User: The target is D-psicose/D-tagatose/L-ribulose 3-epimerase.

Target sequence: MNPLGIHAGVWVGGWSPEETRLAVSRTAEAGYDLIELTATDPSGIDTKLVRDLLDEHGLTASASLGLTFDADVNNEDTAVVRRGRAKLGTALELVARIGSTHLVGALYSALGKYSAPATKKARANSVAAIRELAGQAADSGVTLGLEIVNRYESNLLNTTRQALEFLDEVDAPNVLIHLDTYHMNIEEGDFARPVREAADRLGYVHVGESHRGYPGSGTIDFATFFRALVDAGYEGPVTFESFSSAVVDPALSSTLAVWRDLWDDNEDLAHHAHRYITDGLHAARWR

Starting minibinder: GAEGAREKIMKQLRIIDRMPREQPLSRQELRFLLKYLEKLRRRAPKGDREIRRAIDRLERRLRRALRRRRARRRRRRRRRRRR

Co-folded model of the target and the binder:
């Protein structure tokens, strides 16, 4: 069975000691194996407390990050690129301190709506930054997952084909594909082909419903997606991701355009998602 | 150049060598890295003994790890069937 994860934003909007204990304990109580932390501002995270709680509950962690336009490796301005590289390095340091095996997300660009297609120079700068990051990540045994996101959240990697071309240029053994069903619903023609195209280069998965609410209450063809994961032999994390403006940090809410409360009971949501993913993967295996 | 290609391969081999040992790699990850080593072997100069030995050492390590993961999975299935 794949490690089942949950994004910490289901539980908390910040990382006070009380919030940290709540997020980790609720993750364990709901039966998940992994908690995904947001690495955008790691200075607010007490890494010793996180590590101690992960050990106590038998959990592992991943971390996710999207860059900002002022610190963006997908840029022609060398000062902007340097700030982006620094942000990636700081996020990787967090990952190493908490013993995480994965750093994922829009590591290759700002997470947001670009006003134009990427230039060749900006794209080349992003490739170089990710290649360097891959070497640094190896010191801590970390896999990098490059998240394929919709056209409104990046101008570089919107499809699996684009990501594979990017990975070929990076050419590092610890840089893999990160698929997200919410984004696939916008950019891909079905939920099976992208998984087959990624094949053994698939390193991380987000499960999100079409509206980012309860899995199964929207339009995502999860049965097809889960069958494709099993058929590809994917054994990595499958992480539930959902956001509500009642819980998520306001800066992240603004970035992701989370403008409403998608749910009122995050424990019910987390338990539902765990059962939904577990049962879906089980059914796909016995089909 | 040839020196540049050698340096790139050595960096890639170091990445594989440093992958975590506290959390064992999955069967999928092990298979991917073995395929990646095959790619590097094709790129390596045929007379470069240092690179070829490094590839061979890593390949043996990864294959041993893969065998251990498969054996553990088979023992678990045998115990379930005997219940």
């Amino acid at each position: 069975m794949n490690p089942l994860g949950i994004h910490a934003g289901v539980w908390v909007g910040g990382w006070s000691p009380e919030e940290t204990r709540l997020a980790v304990s609720r993750t364990a109580e709901a039966g998940y194996d992994l908690i995904e932390l947001t690495a955008t501002d790691p200075s607010g995270i007490d890494t010793k407390l996180v590590r101690d709680l992960l050990d106590e509950h038998g959990l592992t962690a991943s971390a996710s990050l999207g860059l900002t336009f002022d610190a963006d490796v997908n840029n022609e301005d060398t000062a902007v690129v340097r700030r982006g590289r620094a942000k990636l390095g700081t996020a990787l340091e967090l990952v190493a301190r908490i013993g995480s095996t994965h750093l994922v997300g829009a590591l290759y660009s700002a997470l947001g709506k670009y006003s134009a297609p990427a230039t060749k120079k900006a794209r080349a700068n992003s490739v170089a930054a990710i290649r360097e990051l891959a070497g640094q990540a190896a010191d801590s045994g970390v896999t990098l997952g490059l998240e394929i996101v919709n056209r409104y959240e990046s101008n570089l990697l919107n499809t699996t084909r684009q990501a594979l071309e990017f990975l070929d240029e990076v050419d590092a053994p610890n840089v893999l594909i990160h698929l997200d069903t919410y984004h696939m619903n916008i950019e891909e023609g079905d939920f099976a082909r992208p998984v087959r195209e990624a094949a053994d280069r698939l390193g991380y998965v987000h499960v999100g419903e079409s509206h980012r609410g309860y899995p199964g209450s929207g339009t995502i063809d999860f049965a097809t997606f889960f069958r494709a994961l099993v058929d590809a032999g994917y054994e990595g994390p499958v992480t539930f991701e959902s956001f509500s403006s009642a819980v998520v940090d306001p800066a992240l809410s603004s970035t992701l355009a989370v403008w409403r409360d998608l749910w009122d009971d995050n424990e019910d949501l987390a338990h539902h998602a765990h059962r939904y993913i577990t049962d879906g993967l089980h059914a796909a295996r016995w089909r | 150049g040839a020196e540049g290609a050698r340096e790139k391969i050595m960096k890639q081999l170091r990445i594989i060598d440093r992958m975590p040992r506290e959390q064992p790699l999955s069967r999928q990850e092990l298979r991917f890295l073995l395929k990646y080593l095959e790619k590097l072997r094709r790129r390596a100069p045929k007379g470069d003994r240092e690179i070829r030995r490094a590839i061979d050492r890593l390949e043996r390590r990864l294959r041993r790890a893969l065998r251990r993961r498969r054996a553990r999975r088979r023992r678990r299935r045998r115990r379930r069937r005997r219940r």

Advisor: All structures and binding changes here are computed predictions, not laboratory measurements.

User: E22, in binder helix 1, only grazes target R51. Is the E22I variant worse at binding than the starting sequence?

Advisor: No, it is predicted to be better. I22 rests against target D139, S140 and G141, and binder R14 gains a salt bridge to D139, though binder I15 loses target G135. An uncharged side chain probably settles more easily beside the acidic D139. This variant becomes the parent sequence, on which new substitutions are made.

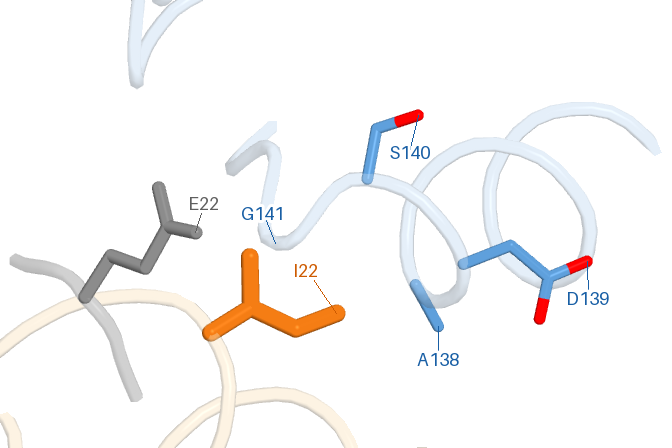
E22I beside target A138, D139, S140 and G141, with the old side chain gray, the new one orange and target residues blue. Each close-up shows one of several predicted models, with close polar atoms joined by dashes; the description keeps to bonds found in a majority of the models.

User: R31, in binder helix 2, brushes target G233. R31K: good idea or bad idea for binding?

Advisor: Neither, really. Predicted binding holds steady, so R31 stays. Lysine finds no lasting partner, but it keeps the charge, and there seems little contact to lose.

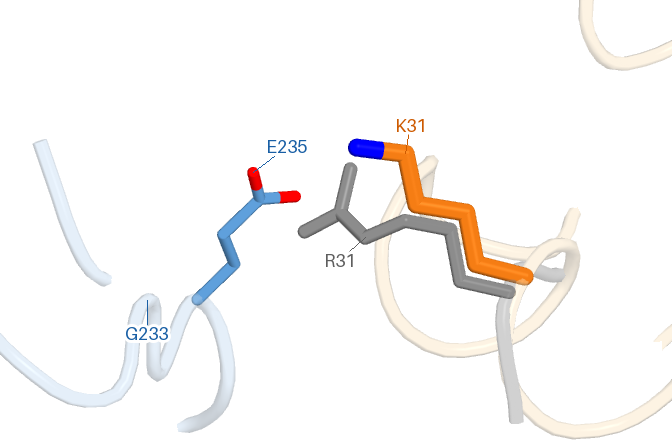
R31K near target G233 and E235.

User: Q12, in binder helix 1, hydrogen bonds to the backbone and side chain of target D171. Would you keep the Q12G variant or drop it?

Advisor: Either way; modelled binding hardly shifts, and Q12 stays. Glycine loses both bonds and only skims target P173. Other contacts rearrange, with binder K8 losing its salt bridge to D171 and binder R18 bonding to the target's D139 backbone, so gains may offset losses.

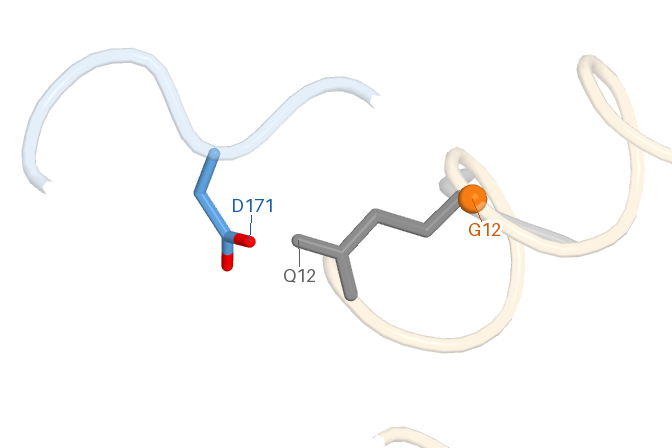
Q12G beside target D171.

User: R73, in binder helix 3, just reaches target E235. Is R73I worse than the parent sequence?

Advisor: No, it is predicted to be equivalent and is not carried forward. Isoleucine makes no stable target contact, suggesting a peripheral position.

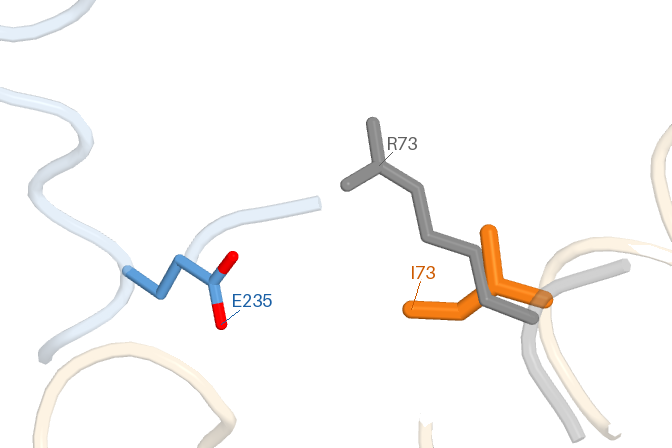
R73I near target E235.

User: R43, in binder helix 2, forms a salt bridge with target D171. Is R43Q a good idea or a bad one?

Advisor: Neither; computed binding is about level, and R43 stays. Glutamine gives up the bridge, perhaps cheaply because binder K39 also pairs with D171.

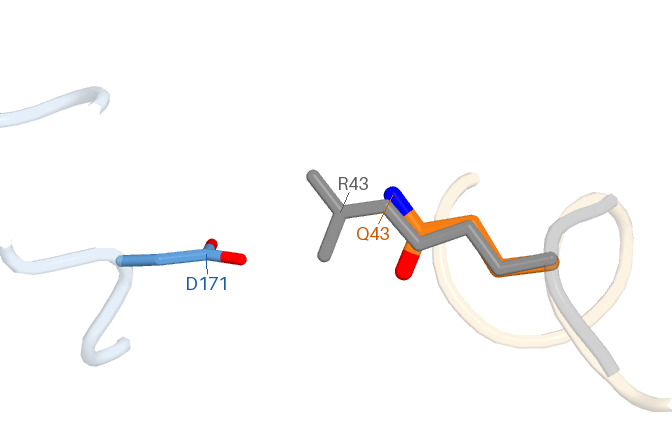
R43Q beside target D171.

User: Back to binder R73 and its glancing contact with target E235. Would you keep or drop R73K?

Advisor: Either way; expected binding is similar, so the parent sequence stands. Like isoleucine, lysine has no persistent hold on the target.

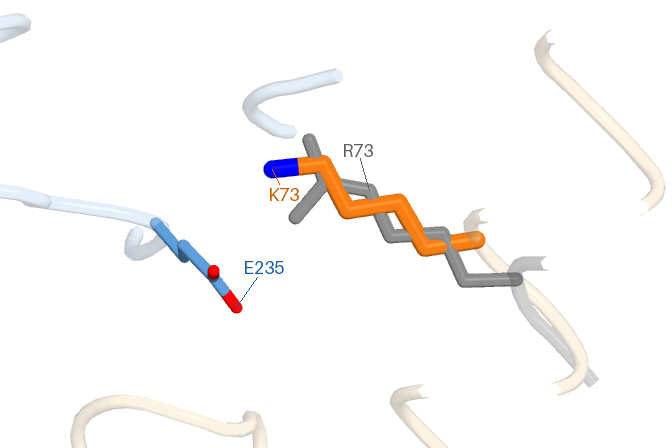
R73K near target E235.

User: K8, in binder helix 1, lies against target D171 and forms a salt bridge with it. Does K8I bind worse than the parent sequence?

Advisor: Yes, it is predicted to be worse, so K8 stays. Isoleucine no longer engages the target. Losing a positive charge near D171 may matter, but Q12G loses the same bridge without penalty, so that contact is an incomplete explanation.

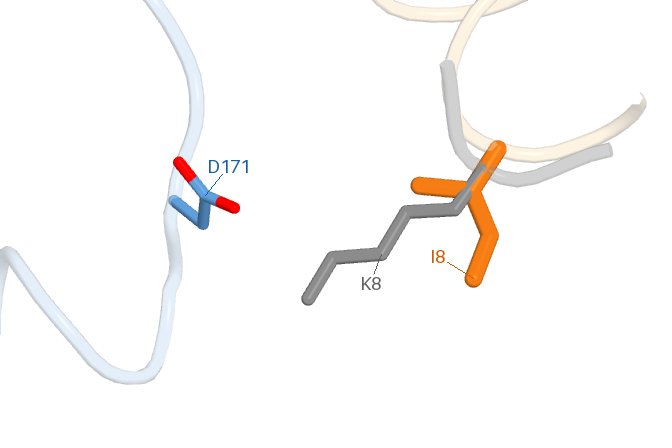
K8I beside target D171.

User: F32, in binder helix 2, sits against target P173, L176, D200 and R201. F32H: good idea or bad?

Advisor: Good idea; predicted affinity rises sharply. Histidine still meets L176, D200 and R201 and hydrogen bonds to the P173 backbone, while binder Y36 gains a bond to the target's A172 backbone. A ring that can hydrogen bond likely suits this partly polar site. The parent sequence is now E22I+F32H.

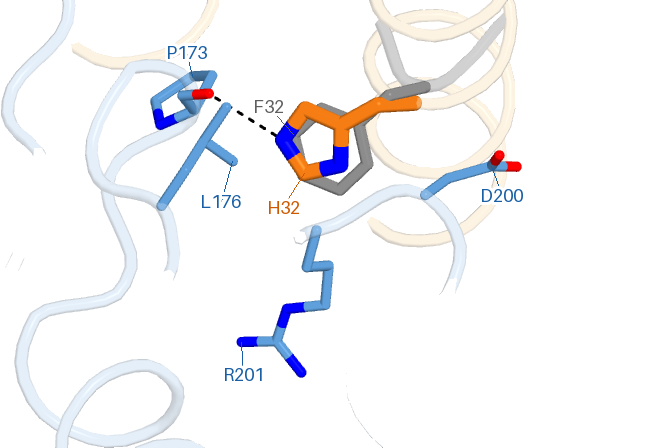
F32H among target P173, L176, D200 and R201.

User: I16, in binder helix 1, leans on target P173. Would you keep the I16R variant?

Advisor: Drop it; predicted binding suffers badly. No reliable bound arrangement emerges, so there are no new contacts to interpret. Possibly a long, charged side chain disrupts the nonpolar packing around the proline.

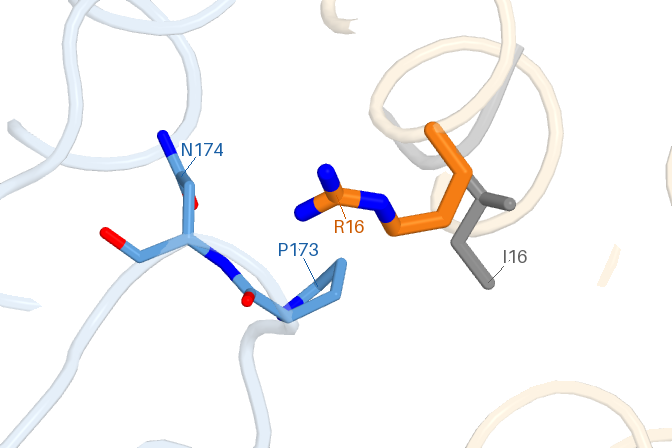
I16R near target P173 and N174.

User: Binder H32 bonds to the target's P173 backbone and touches L176, D200 and R201. Is H32K worse than the parent sequence?

Advisor: Yes, modelled binding is weaker, and H32 stays. Lysine keeps D200 and bonds to the target's L202 backbone, but loses P173, L176 and R201. Binder S26 and R27 also lose contacts with target E235. A flexible chain apparently cannot replace the compact polar ring.

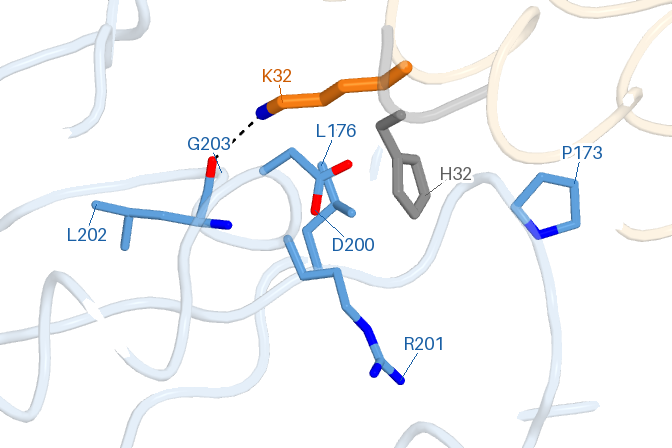
H32K among target P173, L176, D200, R201 and L202.

User: Binder Q12 now touches target P173 as well as bonding to D171. Good idea or bad to make Q12S?

Advisor: Neither, really; predicted affinity holds, and Q12 remains. Serine touches P173 without the D171 bonds, which again look dispensable.

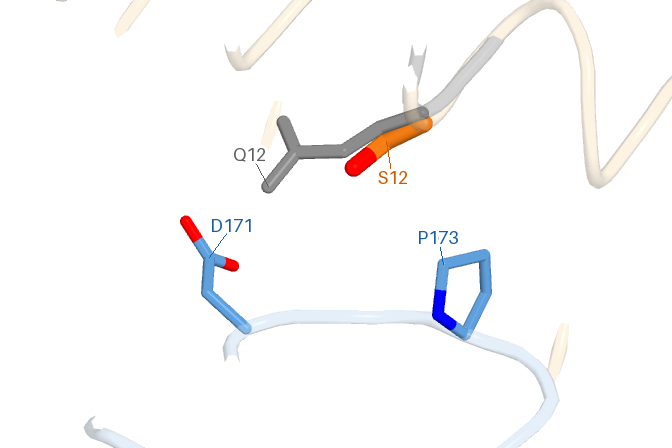
Q12S beside target D171 and P173.

User: And Q12E, replacing that same glutamine against target D171 and P173: keep or drop?

Advisor: Drop it; computed binding falls steeply. Glutamate still touches P173 but puts a negative charge next to D171. Since glycine and serine are tolerated, repulsion is a likelier cause than the lost hydrogen bonds.

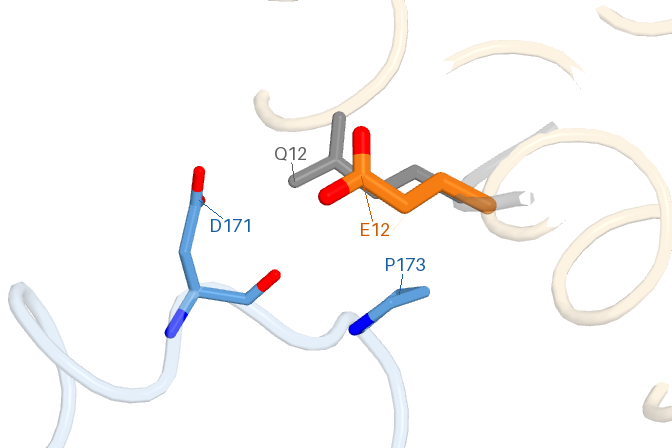
Q12E beside target D171 and P173.

User: E29, in binder helix 2, makes faint contact with target T143. Is the E29P variant worse at binding?

Advisor: Yes, it is predicted to be worse, so E29 stays. Proline has no regular target partner, while binder S26 and Q28 gain contacts with target E235. The contacts don't explain the decline; proline, lacking a backbone NH, may distort the helix.

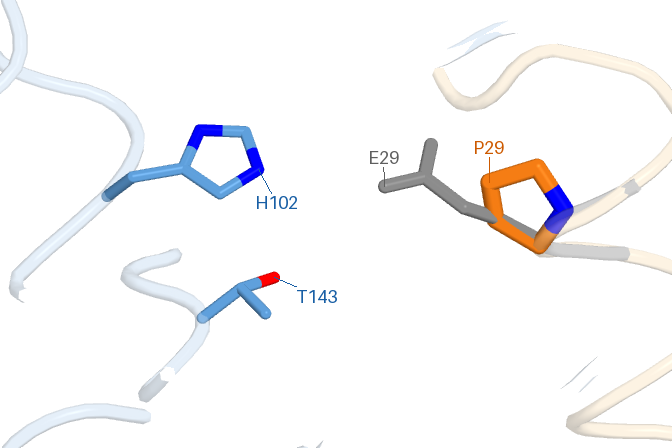
E29P near target H102 and T143.

User: R14, in binder helix 1, has a salt bridge to target D139. R14Q: good or bad for binding?

Advisor: Neither; expected binding is much the same, and R14 stays. The bridge disappears, as does binder I22's contact with D139. Binder R18, which also pairs with that aspartate, may be enough.

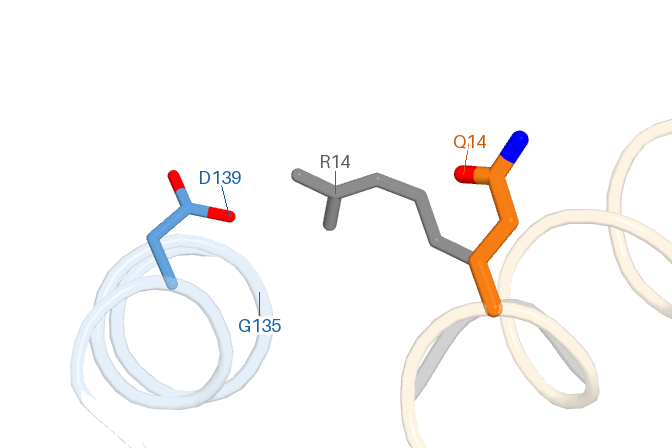
R14Q near target G135 and D139.

User: I15, in binder helix 1, nestles against target G135, A138, P173 and N174. Would you keep I15M or drop it?

Advisor: Either way; predicted binding doesn't really move, so I15 remains. Methionine trades target N174 for A134, and some neighboring contacts slip. It probably covers this patch about as well as isoleucine, being similarly hydrophobic.

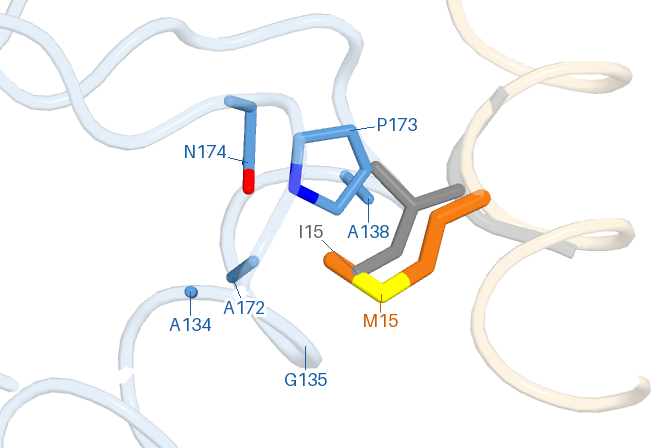
I15M among target A134, G135, A138, P173 and N174.

User: S26, in the loop before binder helix 2, rests on target E235. Is S26G worse than the parent sequence?

Advisor: Yes, modelled binding drops, and S26 stays. Glycine scarcely reaches E235, and its flexibility may also loosen the loop.

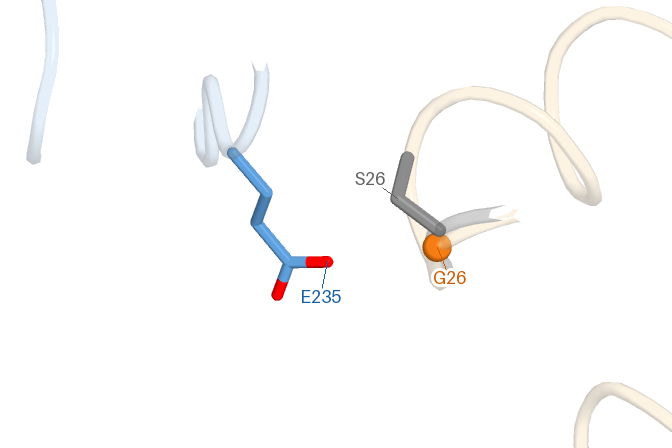
S26G beside target E235.

User: Which design comes out best, and what does this target want from a binder?

Advisor: E22I+F32H, which is predicted to bind far better than the start and has a confidently modelled interface.

Its sequence: GAEGAREKIMKQLRIIDRMPRIQPLSRQELRHLLKYLEKLRRRAPKGDREIRRAIDRLERRLRRALRRRRARRRRRRRRRRRR

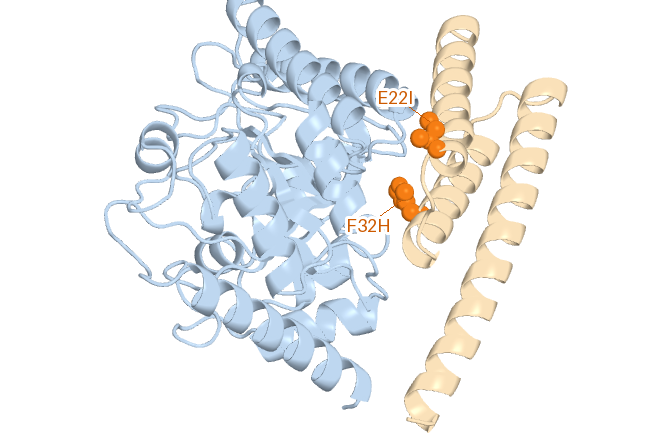
The whole complex, with the target pale blue, the binder pale orange and the E22I+F32H side chains as orange spheres.

The predictions favor two binder helices gathered around the target's D171 to N174 loop. Position 32 does best with histidine, a ring that both packs and bonds to the target's P173 backbone, with binder Y36 bonding to the same loop. Helix 1 suits hydrophobic side chains: isoleucine or methionine at 15, isoleucine at 16 against target P173, and isoleucine at 22 against target D139 to G141.

Around that core, basic binder residues face the target's acidic D139, D171, D200 and E235. The bridges from binder R14 and R43 are individually dispensable, and position 73 tolerates change, but lysine is favored over isoleucine at 8. Position 12 accepts glutamine, serine or glycine. Above all, the predictions argue against glutamate at 12 and arginine at 16, and they also disfavor lysine at 32, proline at 29 and glycine at 26.